A minibinder for an archaeal acylphosphatase

The target was an acylphosphatase from Archaea, a small enzyme that hydrolyses acyl phosphates.

Target sequence: MKRIRFFVSGKVQGVCYRYYSANKAQELGLKGFVRNIPNGKVEVVVEGPEERVAVFMKYCKNNPGYSRVERIEVVEEKEVEKPLFSDFKIKY

The starting binder had 74 residues: NELIDKVPEMSIDDKEDLFMEVAHRGDKRAIVRLIRKLKADPKADKKFFDFLKKLVRPSNFLESDKKFVLKHLN

Here is the predicted structure of the unmutated complex.
């Protein structure tokens, strides 16, 4: 089981990035959260099976909805035994 | 429901994402309450509601939920 924390840069606020990414994570059975950061980036924490996390990361990079993703910056990546989260939520 | 009470304090971006989340869930009481708060919000202009309709029409929501939401956005 893997947990990854990353930031998304580009045209990613005001384009429902959080809704689309959260919906995809939930579809994949992944847990964690997504939120807007005051500096214009989006923060994501995702946990689940490595293969599903990889699918999610690819989705997040490929311009969900009306977004224009410029960069993804992974700041934490670790193997975990137990989930920290019970679901995947948008934080407002 | 507590989050809907905070709508006047939210940014436009937060209002959009909350709307889509609530609408996708299909909770008719919650979506009606949310739409009423948005219609009373001076920051939620015609362009805002036009954008919400643009998001809902091509969505994968259940058709009955989509029709319900679009009806109340008018």
């Amino acid at each position: 089981m893997k947990r990854i924390r990353f930031f998304v840069s580009g045209k990613v606020q005001g384009v429902c990035y959080r809704y689309y990414s959260a919906n995809k994570a939930q579809e994949l059975g992944l847990k964690g959260f997504v939120r807007n950061i005051p500096n214009g980036k989006v923060e994501v924490v995702v946990e689940g099976p490595e293969e599903r996390v990889a699918v999610f990361m690819k989705y997040c990079k490929n311009n969900p909805g009306y977004s224009r993703v410029e960069r993804i910056e992974v700041v934490e990546e670790k193997e975990v035994e137990k989930p920290l989260f019970s679901d995947f939520k948008i934080k407002y | 429901n507590e989050l809907i009470d905070k709508v006047p304090e939210m940014s436009i971006d937060d209002k959009e994402d909350l709307f889509m989340e609530v609408a996708h869930r299909g909770d008719k009481r919650a979506i009606v309450r949310l739409i009423r708060k948005l219609k009373a919000d001076p920051k939620a202009d015609k362009k805002f509601f036009d954008f919400l309709k643009k998001l809902v029409r091509p969505s994968n929501f259940l058709e009955s939920d989509k029709k319900f939401v679009l009806k109340h956005l008018n």

The site combined a target loop carrying G14 and C16, a helix presenting R18, Y19 and N23, and the loop tyrosines Y66 and Y92. The binder faced it mainly with its second helix, while its fourth helix lay against target Y66. All structures and outcomes here were computed, not measured, with each effect judged at the modelled interface. Each mutant carried one substitution and was compared with the parent, the best design up to that point.

1. Binder D45→N was predicted to improve binding. Neither the aspartate nor the asparagine at this loop position made lasting contact with the target. The substitution removed a negative charge with little change in shape, but the contacts did not explain the gain. N45 was carried forward.

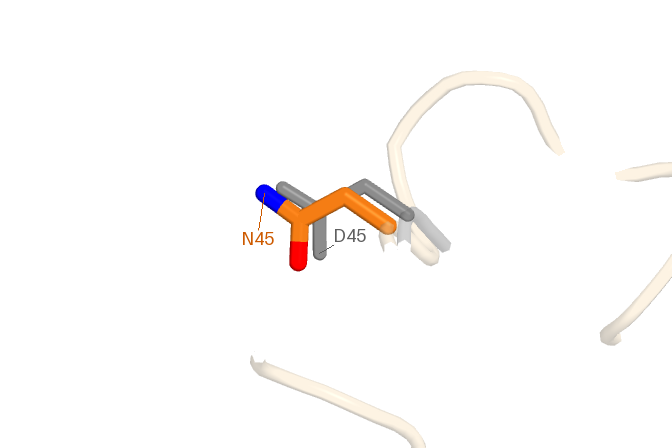
Binder D45→N, with the old side chain gray and the new one orange; target residues, blue in these close-ups, are too distant to appear here. These views use one predicted model apiece and draw its polar contacts as dashes; some don't hold up in repeat predictions, and the text doesn't count them.

2. Binder H24→K was predicted to diminish binding. The histidine, on the second helix, lay against target Y19 and hydrogen-bonded to both Y19 and N23. Lysine touched both residues but kept only the bond to N23. A flexible, charged chain probably matched the tyrosine less well than a compact ring did, and H24 stayed.

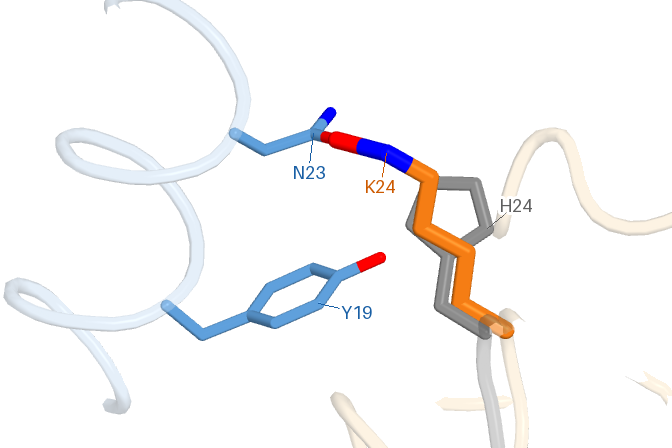
Binder H24→K beside target Y19 and N23.

3. Binder E16→Q was predicted to boost binding greatly. The glutamate, also on the second helix, had only grazed target G14 and C16, whereas glutamine hydrogen-bonded to the backbone of G14. A neutral amide can donate hydrogen bonds as well as accept them and is cheaper to bury than a carboxylate, which may have suited this loop. The mutant became the parent.

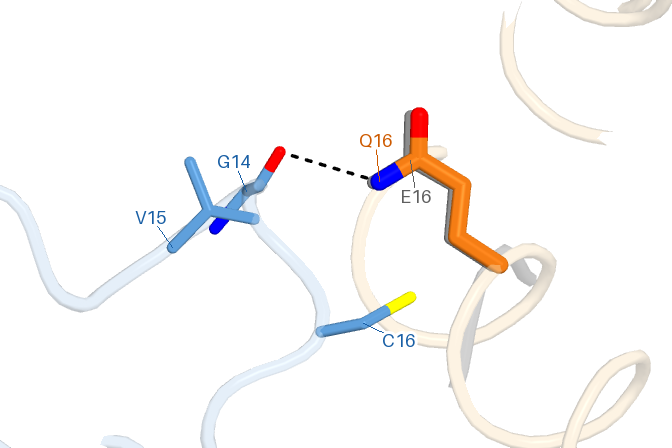
Binder E16→Q near target G14, V15 and C16.

4. The binder D17→I mutant was predicted to bind much more weakly. From the second helix, aspartate formed a salt bridge with target R18, hydrogen-bonded to the backbone of R18 and Y19, and rested against C16 and Y92. Isoleucine touched more of the target, including I90, but could make none of those polar interactions. Binder Q16 and L18 also lost their hydrogen bonds to the target. Although binder D13 gained a salt bridge to R18, the site appeared to need a carboxylate at position 17, and the aspartate was retained.

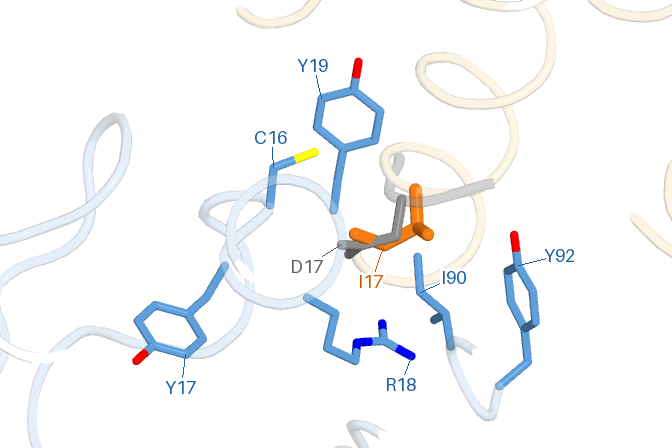
Binder D17→I among target C16, Y17, R18, Y19, I90 and Y92.

5. Binder H24→K, now in the parent carrying Q16, was predicted to impair binding severely. Lysine again kept the hydrogen bond to target N23 and lost the one to Y19. Binder D17 also lost its bond to the backbone of target R18, suggesting a disturbance farther along the helix. A new contact between binder L55 and target Y20 did not compensate, and the mutant was discarded.

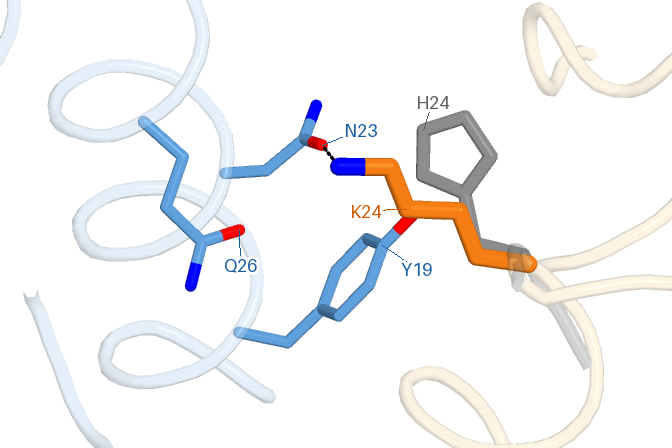
Binder H24→K with target Y19, N23 and Q26.

6. The binder F61→Q mutant was far inferior by the score. The phenylalanine, in a loop, had only brushed target Y19, and with glutamine the binder could not be placed reliably on the target. So faint a contact did not account for the loss. The ring may have supported the binder's own fold, and it was kept.

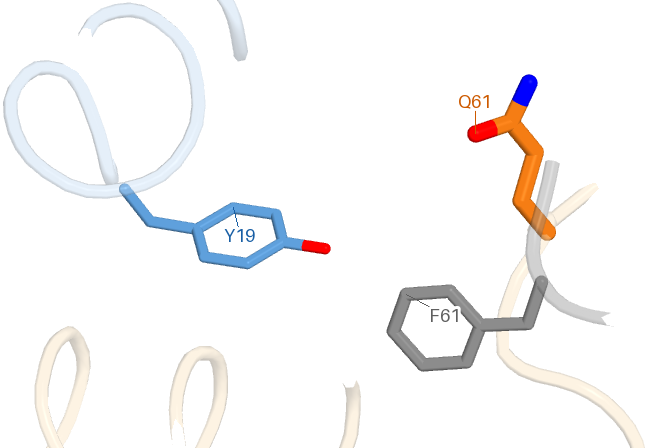
Binder F61→Q near target Y19.

7. Binder M10→F was predicted to impair binding. Both methionine and phenylalanine at this loop position leaned on target Y92, so the contacts offered no clear cause. Possibly the flexible methionine fitted around the tyrosine better than a rigid ring could. The parent was unchanged.

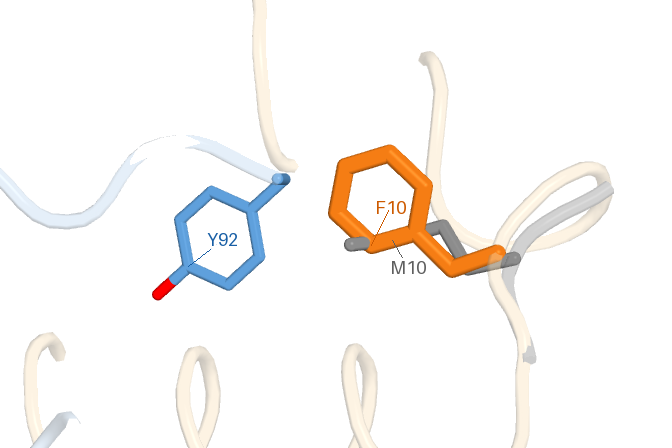
Binder M10→F against target Y92.

8. With D13→S, the binder was predicted to bind more tightly. The aspartate, on the second helix, had hydrogen-bonded to the backbone of target G14 and, through its own backbone, to R18. Serine preserved these bonds and added side-chain bonds to target R18 and N36. Nearby, binder Q16 traded its hydrogen bond to G14 for simple contact, and binder F51 came to rest on target V15. A small hydroxyl, able both to donate and to accept, seemed to fit this polar corner better. S13 was carried forward.

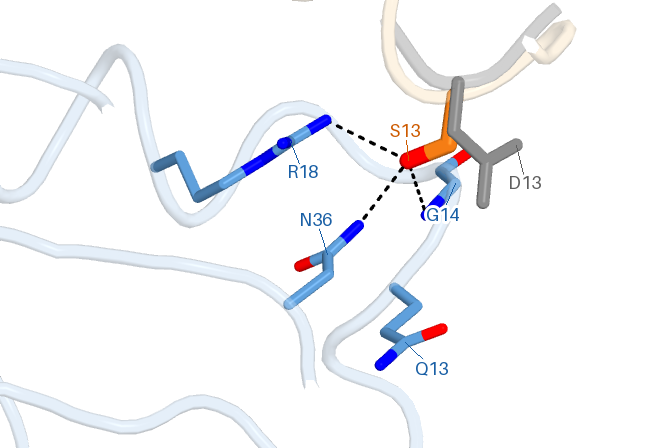
Binder D13→S with target Q13, G14, R18 and N36.

9. In the parent carrying S13, binder H24→K was predicted to diminish binding sharply. Lysine still lay along target Y19 but lost the histidine's hydrogen bonds to both Y19 and N23, while binder L55 again reached target Y20. The bond to Y19 had vanished in every lysine mutant, making it a plausible common cause. Histidine remained.

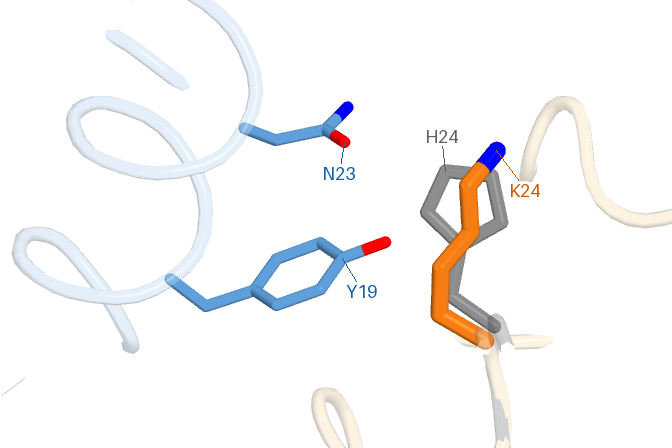
Binder H24→K next to target Y19 and N23.

10. Binder N60→P was predicted to impair binding greatly. The loop asparagine had made only glancing contact with target E27, and proline made equally faint contact with Y19, Y20 and N23. Elsewhere, binder K54 gained a backbone hydrogen bond to target Y66, but binder Q16 and F51 lost touch with target G14 and V15, and binder D17 lost its bond to the R18 backbone. Proline restricts the main chain and may have shifted how the whole binder sat. It was not adopted.

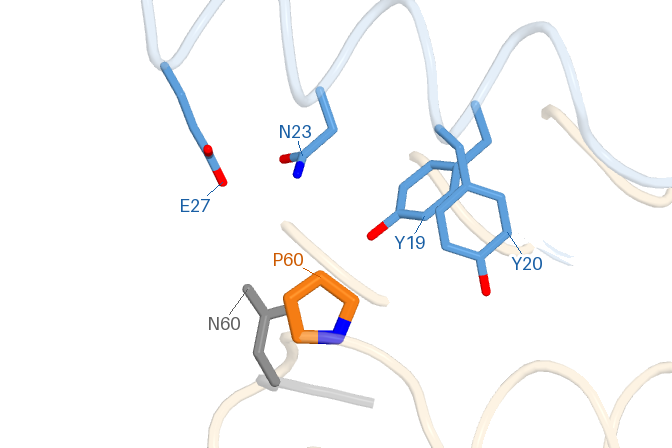
Binder N60→P near target Y19, Y20, N23 and E27.

11. By the score, the binder L62→S mutant was inferior. Neither residue at this loop position engaged the target consistently, so the interface contacts left the result unexplained. Losing a nonpolar side chain might have loosened the binder itself. L62 was kept.

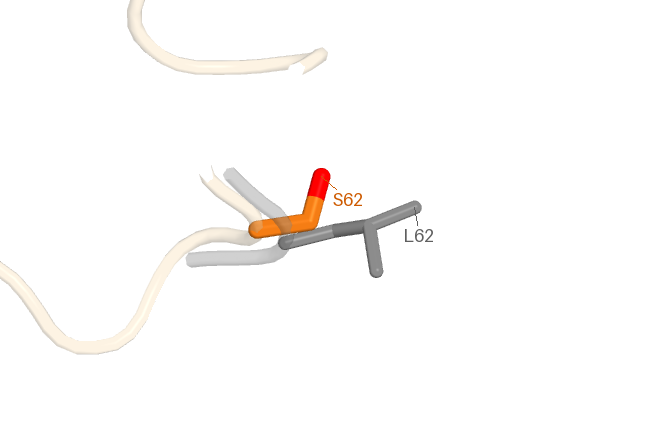
Binder L62→S, with no target residue close enough to be drawn.

12. Binder K47→S was predicted to leave binding essentially unchanged. This position on the fourth helix had no persistent target contact with either side chain, and its length and charge seemed to matter little. The parent kept its lysine.

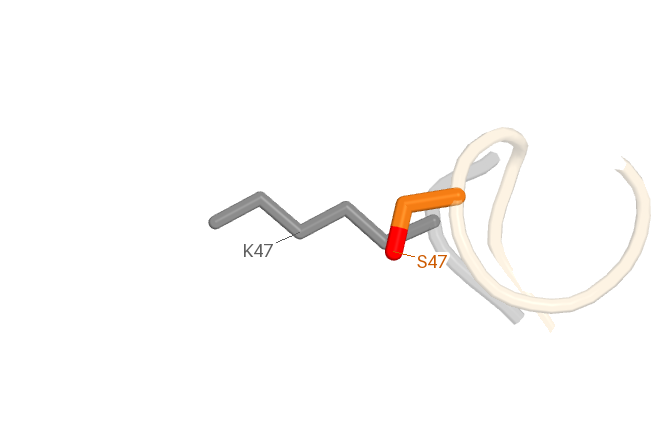
Binder K47→S, with no target residue near enough to be shown.

13. A large loss of binding was predicted for binder L18→Q. The leucine, on the second helix, lay against target Y92 and hydrogen-bonded to it through the backbone. Glutamine kept both interactions and added a side-chain hydrogen bond, while binder E21 reached target I90 and binder Q16 lost contact with target G14. The extra bond probably could not repay the cost of placing a polar amide where leucine had covered the ring. L18 stayed.

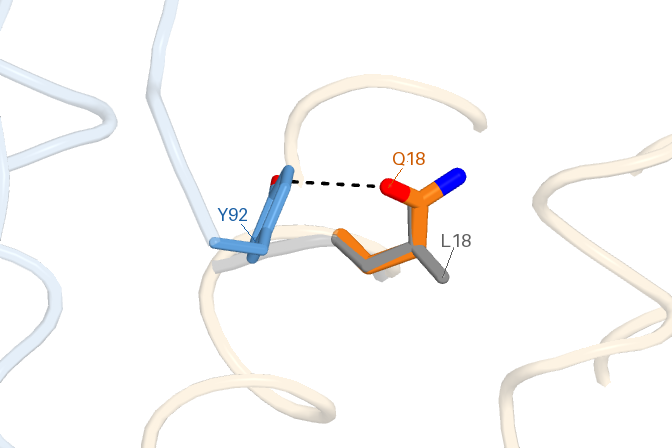
Binder L18→Q against target Y92.

14. The binder E21→Q mutant was about level with the parent by the score. Both side chains reached from the second helix to hydrogen-bond with target Y92, suggesting that the negative charge was dispensable while that bond survived. With nothing gained, E21 was retained.

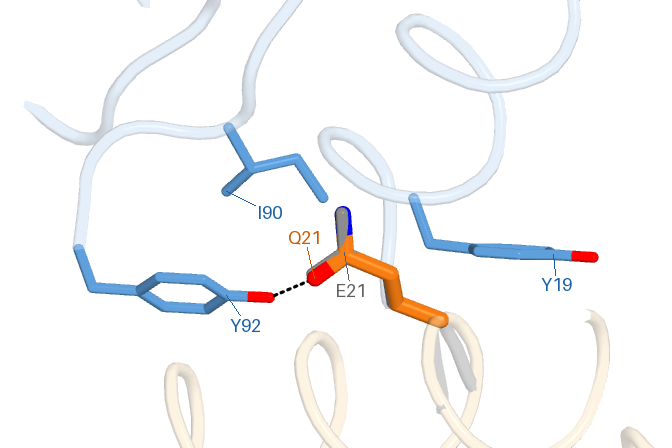
Binder E21→Q with target Y19, I90 and Y92.

15. Binder L18→A was predicted to diminish binding drastically. Whereas leucine had lain against target Y92, the alanine mutant yielded no trustworthy arrangement of the complex. Together with the glutamine result, this suggested that the position needed bulk as well as nonpolar character, whether to cover the tyrosine or to brace the binder. Leucine was again kept.

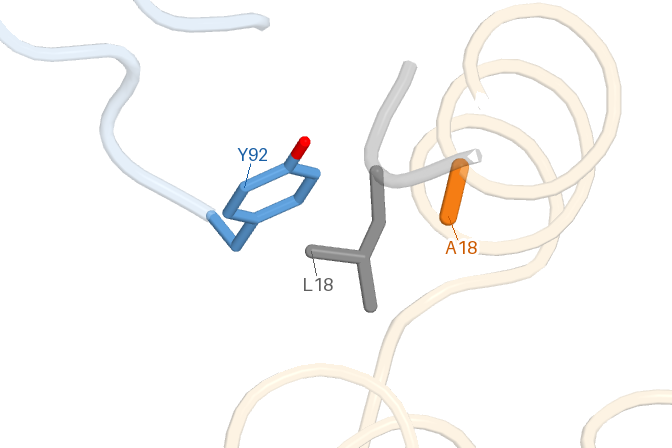
Binder L18→A beside target Y92.

16. The binder M20→F mutant was predicted to bind far more weakly. Methionine extended from the second helix onto target Y19, but with phenylalanine the binder's position was too uncertain for contacts to be assigned. The broad, rigid ring may have crowded a space that a flexible chain could fill. The parent stood.

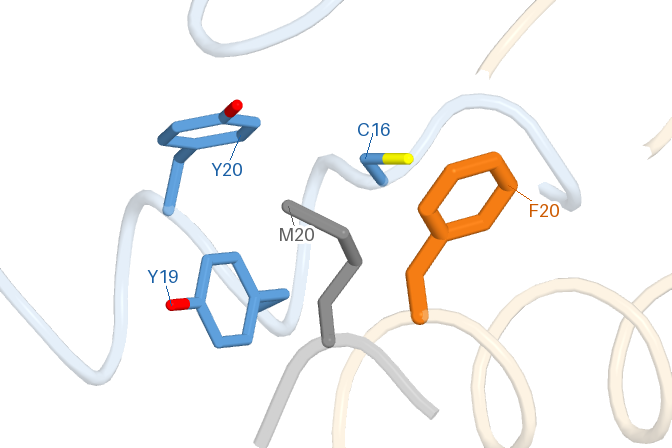
Binder M20→F near target C16, Y19 and Y20.

The best design overall was the mutant from paragraph 8, which combined D45→N, E16→Q and D13→S. It was far superior to the starting binder by the score, and its interface was modelled with confidence.

Final sequence: NELIDKVPEMSISDKQDLFMEVAHRGDKRAIVRLIRKLKADPKANKKFFDFLKKLVRPSNFLESDKKFVLKHLN

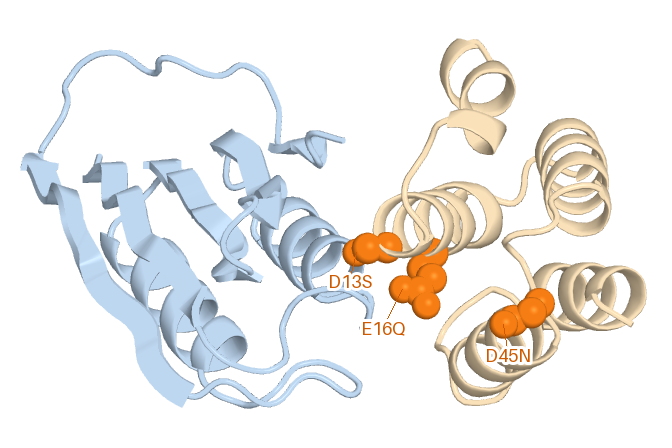
The whole final complex, with the target pale blue, the binder pale orange and the side chains that differ from the start shown as orange spheres.

The predictions favored a binder whose second helix carried the interface, with a carboxylate at position 17 meeting target R18 and the backbone of R18 and Y19. Beside the target's G14 loop they preferred neutral polar side chains to acids: serine at binder 13 and glutamine at 16. Target Y92 was best served by leucine at binder 18, methionine at 10 and a hydrogen-bonding partner, charged or neutral, at 21. Target Y19 favored methionine at binder 20 and histidine at 24, which also reached N23. Other contacts, including binder D14 with target R18 and binder K54 and L55 with target Y66, went untested by substitution.

Within the binder, the predictions argued against isoleucine in place of D17, lysine at 24, a polar or small residue at 18, and phenylalanine in place of either interface methionine. They also favored asparagine at 45 and leaving the loop residues N60, F61 and L62 intact, although these positions made little or no contact with the target.